Substitutions in a minibinder against a BFN domain-containing protein

The target is a BFN domain-containing protein from Micrococcaceae.

Target sequence: MLELEFAGIRIQLPSNQPLLLLKRHEQNLYLPLWIGAPEASAIAMSEQGLTPPRPMTHDLLINLLEALEVSLQRVEIVSVQNAIFTAELVLSNGKRVDSRSSDAIALAVRAQCPILCTEEVMESAGVAIEIESEDEELPEAQMREFREFLDNIDPEDFSA

Starting binder sequence: HPFRETVEATVVLGRRDGRPTLEFFVRDVRGRRHLFISPLDKEPNDMTDDEFMSALLEGAAAVHRQWPEKIVDVRLNLKGRARLQ

Predicted structure:
Amino acid sequence: MLELEFAGIRIQLPSNQPLLLLKRHEQNLYLPLWIGAPEASAIAMSEQGLTPPRPMTHDLLINLLEALEVSLQRVEIVSVQNAIFTAELVLSNGKRVDSRSSDAIALAVRAQCPILCTEEVMESAGVAIEIESEDEELPEAQMREFREFLDNIDPEDFSA
Amino acid sequence: HPFRETVEATVVLGRRDGRPTLEFFVRDVRGRRHLFISPLDKEPNDMTDDEFMSALLEGAAAVHRQWPEKIVDVRLNLKGRARLQ
Repeated sequence: MLELEFAGIRIQLPSNQPLLLLKRHEQNLYLPLWIGAPEASAIAMSEQGLTPPRPMTHDLLINLLEALEVSLQRVEIVSVQNAIFTAELVLSNGKRVDSRSSDAIALAVRAQCPILCTEEVMESAGVAIEIESEDEELPEAQMREFREFLDNIDPEDFSA
Repeated sequence: HPFRETVEATVVLGRRDGRPTLEFFVRDVRGRRHLFISPLDKEPNDMTDDEFMSALLEGAAAVHRQWPEKIVDVRLNLKGRARLQ
């Protein structure tokens, strides 16, 4: 299992499809995931420390786990087939629950638990990107290559 | 087309005249800077996920209308904030 860190969300127009980036700590290697708008908002609000006035779906799921005295220990992105990612929620009671990767990440951010992927997932869907600084714009050529890679992953395979 | 020119934007939460805003810091394909300010109708803490994303996409669409034949790539700056005056 390879540990990943949250590296950001991008929204690309005209498609309006949010793109989640997860990063390998020790490498210039990223896992890009097309996610839905509700999941992107849930992740973005949680990352900025925003607390909504009522539980949203992902908050409700965390509250339900707490009511059952079960915790989310980690999430694992376990497979990718035809650009469709499968994740599993690993629970403290020894159960593993199948999940969309976007929901798993939204839950992991809320639970502040580790996000991992298999070596096979990273080999299959990982992208090596040279990013020298978060405060600097990527060189135009590198950004164009990155966009071309993302355009070859059909975002409509992840959404209706 | 296999290649398109890309407009780069970063969006942050901000505040103008006491009102919360989404602020888009944009660099066009020639490197020129633009600022788009999209006011929010309530505090981000009071917004549902759907309301927040709708506001974000609406502001991003306003940016895209300035360059309708370009791809606009909007990065969410989860740590950043626009400073009010």

All structures and binding outcomes here are computed predictions, not measurements.

1. The first trial combines E5Q and H64I. Binder Glu5, in a loop, has no stable target contact, while His64, in the binder's helix, rests against target Leu13 and Pro14. The predicted effect on affinity is strongly detrimental, so the starting design remains the incumbent, the best so far. The variant cannot be placed reliably on the target, and the effects of the two substitutions cannot be separated.

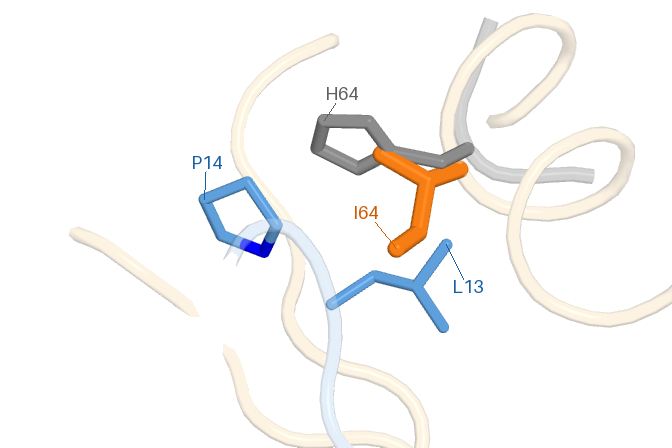
H64I laid onto the earlier pose, with the old side chain gray, the new one orange, and target Leu13 and Pro14 blue. Throughout, dashed lines are the polar contacts of just the one model drawn; the discussion ignores those that don't recur across predictions.

2. F52Y changes a helix residue lying against target Met45, and R75D changes a residue of the binder's fourth strand that holds a positive charge beside target Arg10. The modelled outcome for binding is an improvement, and both substitutions are carried forward. In a shifted pose, Tyr52 keeps target Met45, reaches Leu50 and hydrogen-bonds to Gln48, while Asp75 forms a salt bridge with Arg10. The added hydroxyl and the switch from repulsion to attraction may both help, but neither is tested alone.

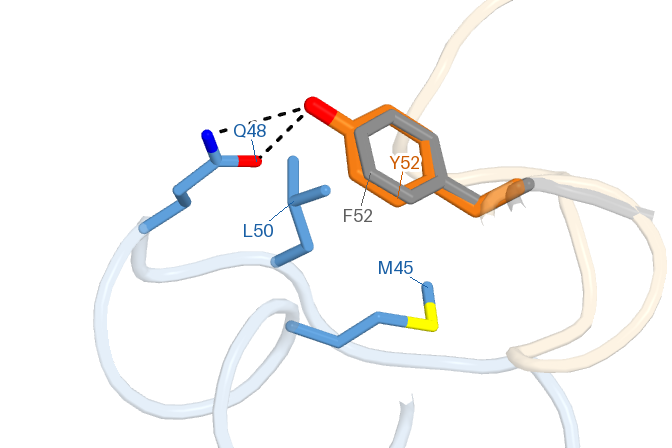
F52Y with target Met45, Gln48 and Leu50, the old binder laid onto the new pose.

3. I37F alters the binder's third strand, where Ile37 grazes the target's terminal Phe158, Ser159 and Ala160. The takeaway is that predicted binding deteriorates, and the incumbent stays. The pose moves, and Phe37 only brushes Ala160. Such faint contacts do not explain the loss.

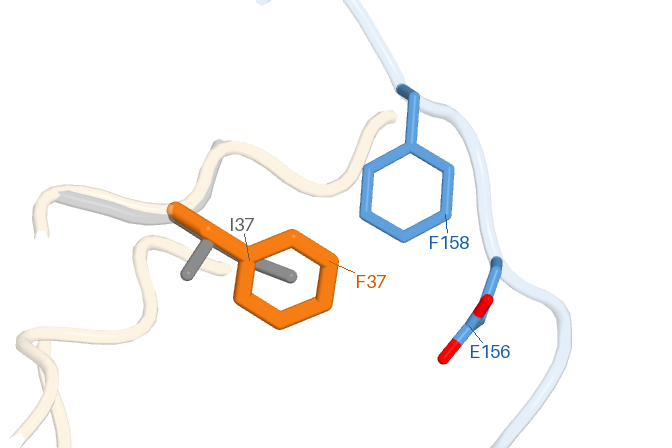
I37F with target Glu156 and Phe158, the old binder laid onto the new pose.

4. D49E lengthens an acidic side chain in the binder's helix that touches target Ser41, Met45 and Met56. Should the binder carry D49E, its affinity is expected to rise sharply, and this variant becomes the incumbent. The pose adjusts so that Glu49 lies against target Ala42, Met45 and Met56, with a backbone hydrogen bond to Ser41. The extra methylene plausibly offers this nonpolar patch more hydrocarbon and lets the charge sit farther away.

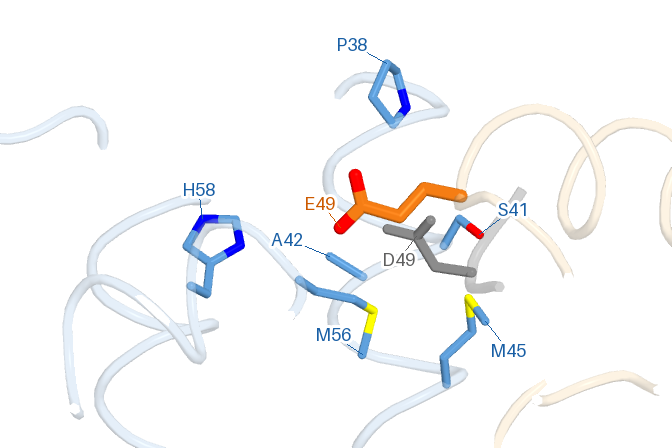
D49E with target Ser41, Ala42, Met45 and Met56.

5. N45Y replaces a binder loop residue that leans on target Leu50 and hydrogen-bonds to the backbone of Thr51. In this variant, computed recognition of the target is far poorer, so Asn45 is kept. The binder shifts, and Tyr45 only skims Leu50 and Thr51. The large ring probably cannot reproduce the geometry of the small amide's hydrogen bond.

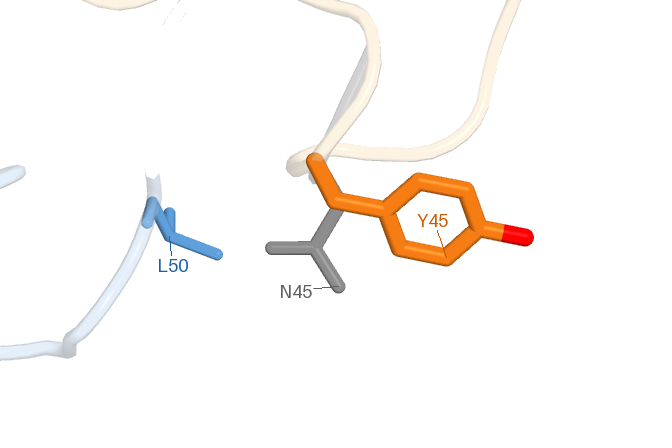
N45Y with target Leu50, the old binder laid onto the new pose.

6. H64V changes only the binder histidine that meets target Leu13 and Pro14. Binding is predicted to deteriorate severely, and His64 stays. As in trial 1, no reliable pose emerges. Valine and isoleucine are both beta-branched and lack histidine's flat, polar ring, so they may suit this helical site poorly, though there are no modelled contacts to confirm it.

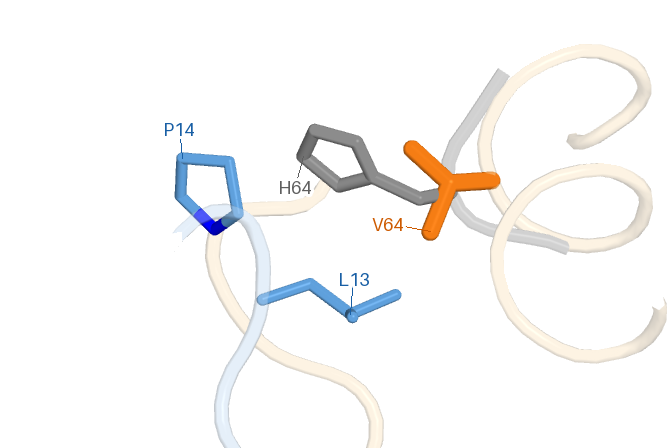
H64V with target Leu13 and Pro14.

7. N45V puts a compact nonpolar residue where binder Asn45 contacts target Leu50 and bonds to the Thr51 backbone. The expected effect on affinity is detrimental, and the incumbent stands. In the altered pose, Val45 makes only glancing contact with the target loop from Leu50 to Pro53. Valine costs less than tyrosine, but both lose the hydrogen bond, which suggests that the amide matters as well as size.

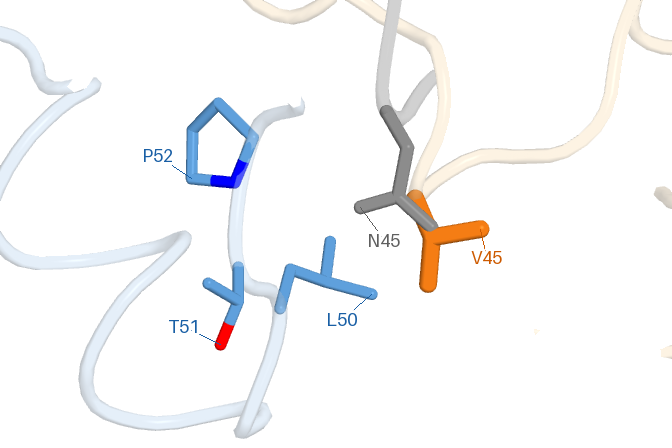
N45V with target Leu50, Thr51 and Pro52.

8. E49P replaces binder Glu49, which touches target Ala42, Met45 and Met56 and has a backbone hydrogen bond to Ser41. The computed outcome for binding is an improvement, and Pro49 joins the incumbent. After a shift in pose, proline sits against Met45 and Met56 without the hydrogen bond, so that bond appears dispensable. The progression from aspartate to glutamate to proline fits a preference for nonpolar surface beside the methionines. Proline is also generally well tolerated at the start of a helix.

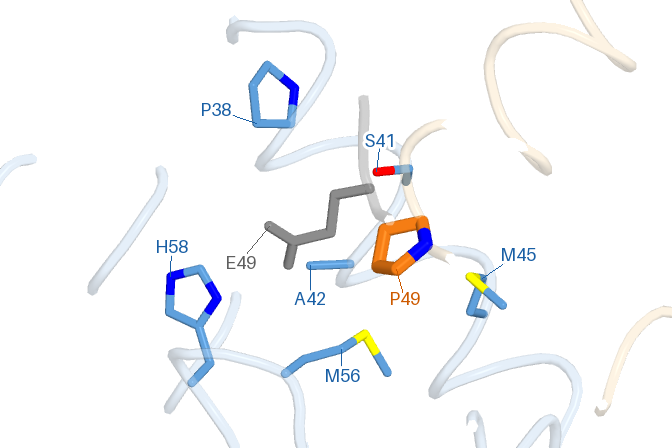
E49P with target Ser41, Ala42, Met45 and Met56.

9. E23N removes a charge from the binder's second strand, where Glu23 has no persistent contact with the target. The takeaway is that modelled binding deteriorates, so Glu23 remains. Asn23 makes no lasting contact either, leaving the result unexplained by the interface contacts.

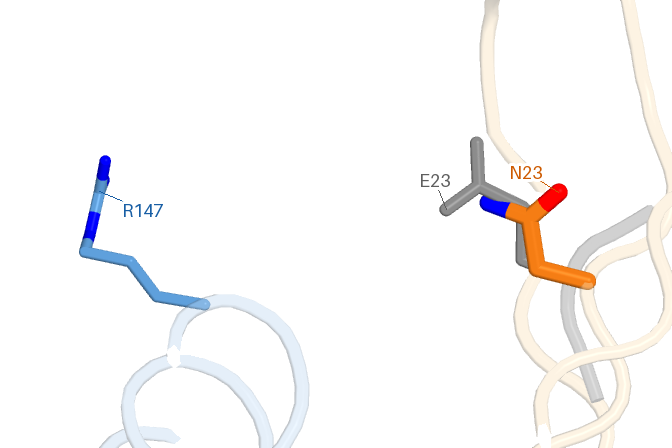
E23N with target Arg147.

10. P49T and L78N come together. Binder Pro49 touches target Met45 and Met56, and the binder's loop residue Leu78 nestles among target Phe6, Ile9, Ala44, Glu47 and Gln48. Should the binder carry both, its predicted affinity falls, so neither is kept. The pose shifts, and Thr49 makes the contacts that Glu49 once did. Asn78 retains only Gln48, although binder Asn77 picks up target Gly8. Withdrawing leucine from a partly hydrophobic site is a plausible cause, but losing proline may also count.

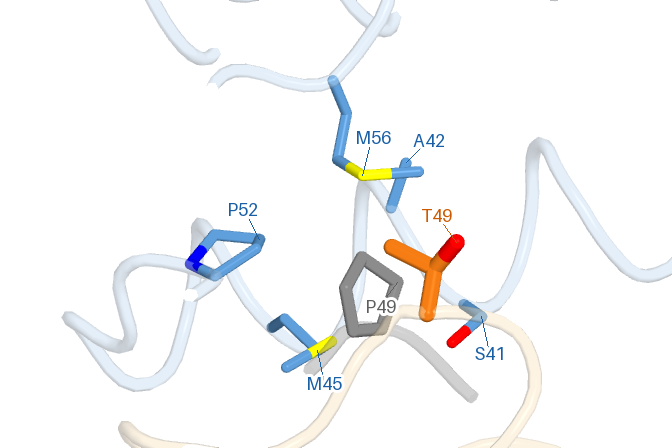
P49T with target Ser41, Ala42, Met45 and Met56.

11. I71F enlarges a residue of the binder's fourth strand that lies against target Gln12. Predicted recognition of the target is much poorer, and the incumbent is unchanged. Phe71 has no stable partner. The repositioned binder gains contacts through Arg4, Thr6 and Val11, but Asn45 leaves target Leu50, Met53 leaves target Ile11, and Tyr52 loses its bond to target Gln48. The ring may be too bulky for the earlier arrangement.

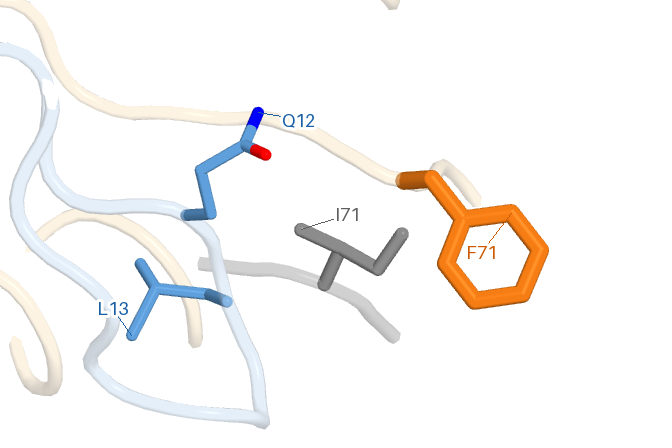
I71F with target Gln12 and Leu13.

12. E23W puts a large aromatic residue in place of binder Glu23, which has no regular target partner. Binding is expected to deteriorate greatly, and the substitution is dropped. Trp23 reaches Phe146 and Leu150 on a target helix, but the pose moves and binder Leu78 loses target Gln48. A new contact therefore need not be a net gain. Since asparagine also fares poorly here, glutamate itself may contribute something that direct contacts do not reveal.

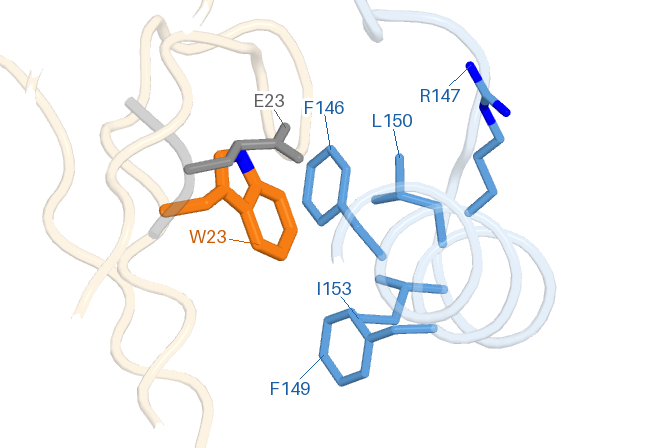
E23W with target Phe146, Arg147, Phe149, Leu150 and Ile153.

13. L57S changes a binder helix residue that rests on target Ile11 and Asn16. The computed effect on affinity is strongly detrimental, so Leu57 stays. Ser57 hardly reaches either partner. As the pose shifts, binder Arg33 loses its salt bridge to target Glu145, and binder Ile71 and Leu78 part from target Gln12 and Glu47, respectively. Leucine's nonpolar bulk probably helps seat the helix against the target's strand.

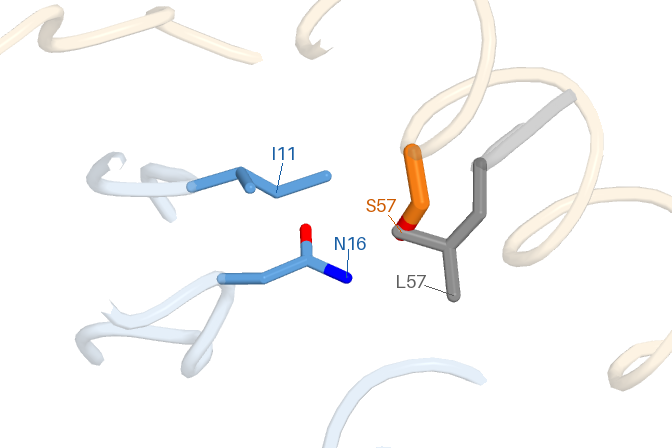
L57S with target Ile11 and Asn16.

14. F25M is paired with L57G. Binder Phe25, in the second strand, touches target Phe146, and binder Leu57 touches target Ile11 and Asn16. The predicted outcome for binding is a steep decline, and the incumbent holds. Met25 still meets Phe146, whereas Gly57 has no stable contact. The shifted binder gains some packing elsewhere but loses contacts with target Phe6, Leu50 and Phe149. The result agrees with a need for bulk at position 57, though glycine may also loosen the helix and F25M may contribute.

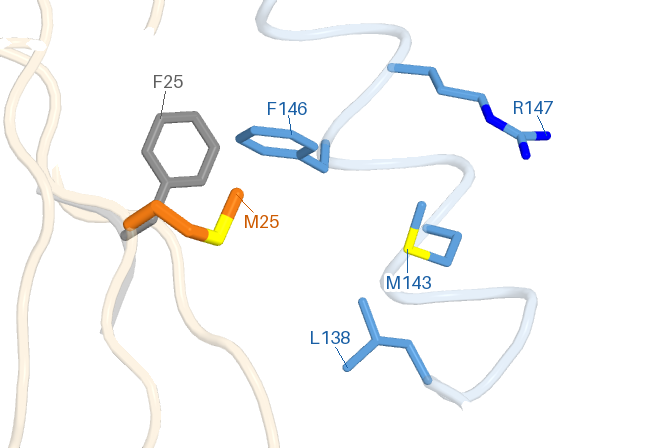
F25M with target Leu138, Met143, Phe146 and Arg147.

15. Y52L is paired with L76V. Binder Tyr52 contacts target Met45 and Leu50 and hydrogen-bonds to Gln48. Binder Leu76, just past the fourth strand, lies against target Ile9 and Ile11 and pairs its backbone with Ile9. The takeaway is that computed binding deteriorates sharply, and neither substitution is retained. Val76 keeps those contacts, but Leu52 keeps only Met45, and in the new pose binder Asp75 loses its salt bridge to target Arg10. Losing tyrosine's reach and hydroxyl is a reasonable explanation, although the shorter valine could matter too.

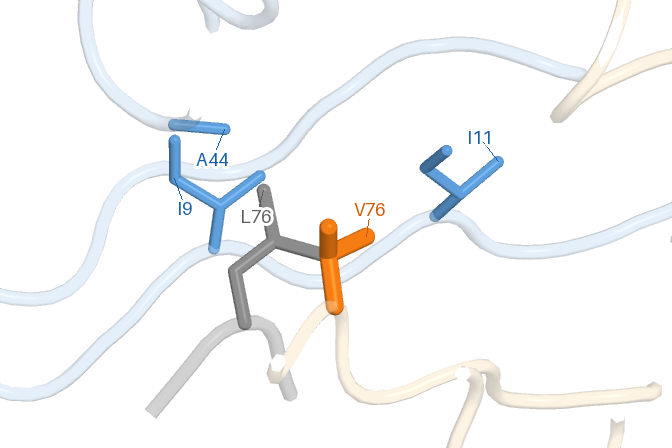
L76V with target Ile9, Ile11 and Ala44.

16. A61L enlarges a binder helix residue that just brushes target Leu13. Should the binder carry A61L, its affinity is expected to fall steeply, so Ala61 stays. Leu61 does make fuller contact with target Leu13, but the binder moves, separating its Phe25 from target Phe146 and its Leu78 from target Gln48. The added bulk may act as a wedge between the surfaces.

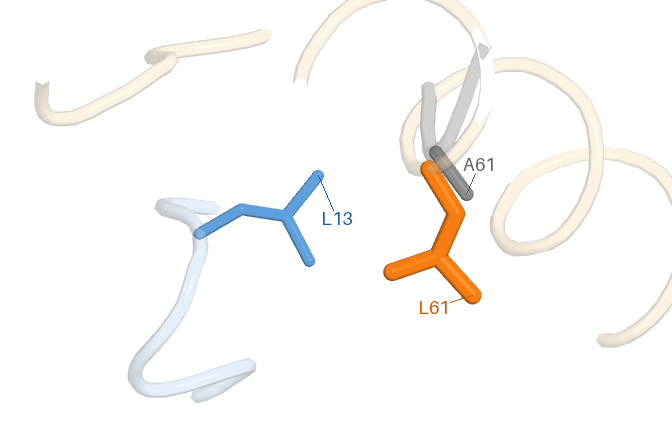
A61L with target Leu13.

17. V72F and A82Y each introduce an aromatic ring. Binder Val72, in the fourth strand, pairs its backbone with target Leu13, while Ala82, in a binder loop, has no consistent contact. Modelled recognition of the target is far poorer, and the incumbent remains. Phe72 preserves the backbone bond, and Tyr82 reaches target Ile153 and Phe158. Other contacts form as the pose changes, but binder Asn45, Met53 and Ala60 lose target Leu50, Ile11 and Leu13, respectively. Either ring could be displacing the binder from a better fit.

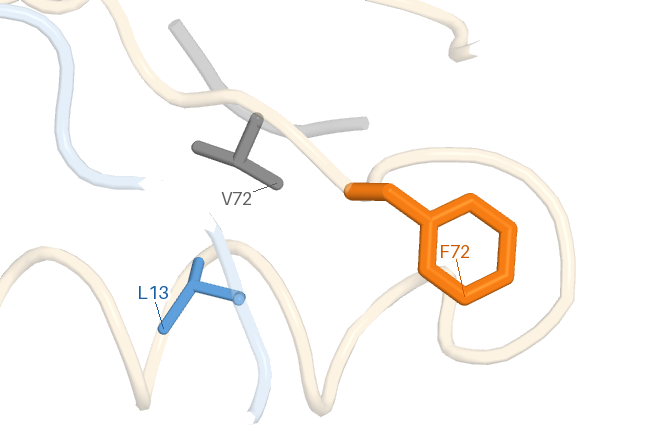
V72F with target Leu13, the old binder laid onto the new pose.

18. N45S and Y52F alter binder residues that both touch target Leu50. Asn45 also bonds to the target's Thr51 backbone, while Tyr52 contacts target Met45 and bonds to Gln48. Binding is predicted to deteriorate greatly, and both substitutions are set aside. In the shifted pose, Ser45 only grazes Leu50 and Thr51, Phe52 still meets Met45 and Leu50, and the binder's own Leu13 loses target Leu50. Neither new residue keeps its predecessor's hydrogen bond, which probably matters, though the cost cannot be divided between them.

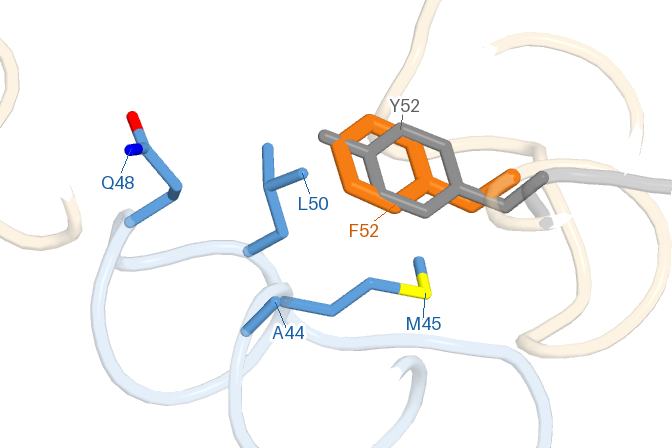
Y52F with target Ala44, Met45, Gln48 and Leu50.

The best design in the series is the incumbent from trial 8. It differs from the start by D49P, F52Y and R75D, has a confidently modelled interface, and is predicted to bind far better.

Final binder sequence: HPFRETVEATVVLGRRDGRPTLEFFVRDVRGRRHLFISPLDKEPNDMTPDEYMSALLEGAAAVHRQWPEKIVDVDLNLKGRARLQ

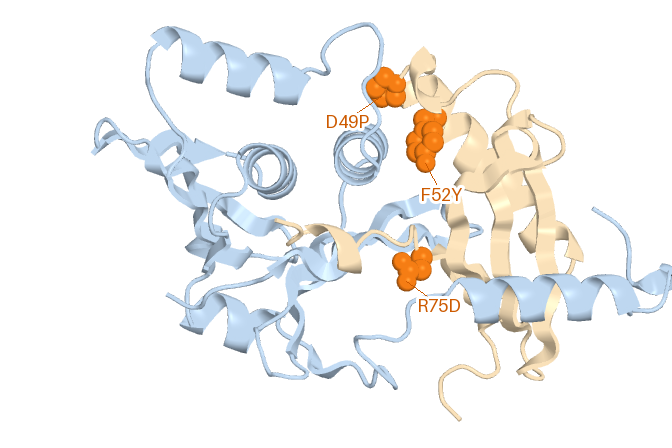
The whole final complex, with the target pale blue, the binder pale orange and the side chains that differ from the start as orange spheres.

Against this target, the predictions favor a binder that pairs with the edge of a strand and covers the neighboring nonpolar side chains. Binder Val72, Val74 and Leu76 make backbone hydrogen bonds to target Leu13, Ile11 and Ile9, and acidic residues at binder positions 73 and 75 complement target Arg10. The binder's helix covers target Ile11 and Leu13 with Met53, Leu57, Ala60 and His64. Among the residues tried, leucine is preferred at 57, small alanine at 61 and histidine at 64. Binder Leu78 supplies a hydrophobic side chain between the target's strand and helix.

Around target Met45 and Leu50, the predictions favor nonpolar proline at binder position 49 and asparagine at 45, where it bonds to the target backbone. They also point to tyrosine at 52, bonding to target Gln48, although the evidence for positions 52, 75 and 78 comes only from paired substitutions. Binder Phe25 and Arg33 add aromatic packing with target Phe146 and a salt bridge to Glu145, and binder Glu23 is preferred for reasons the contacts do not show.

The predictions disfavor shrinking the hydrophobic side chain at 57, giving up the hydrogen bonds near target Leu50 and, probably, placing positive charge beside target Arg10. They also disfavor added bulk at binder positions 23, 37, 61 and 71, or at 72 and 82 together, even where the larger residue makes new contacts.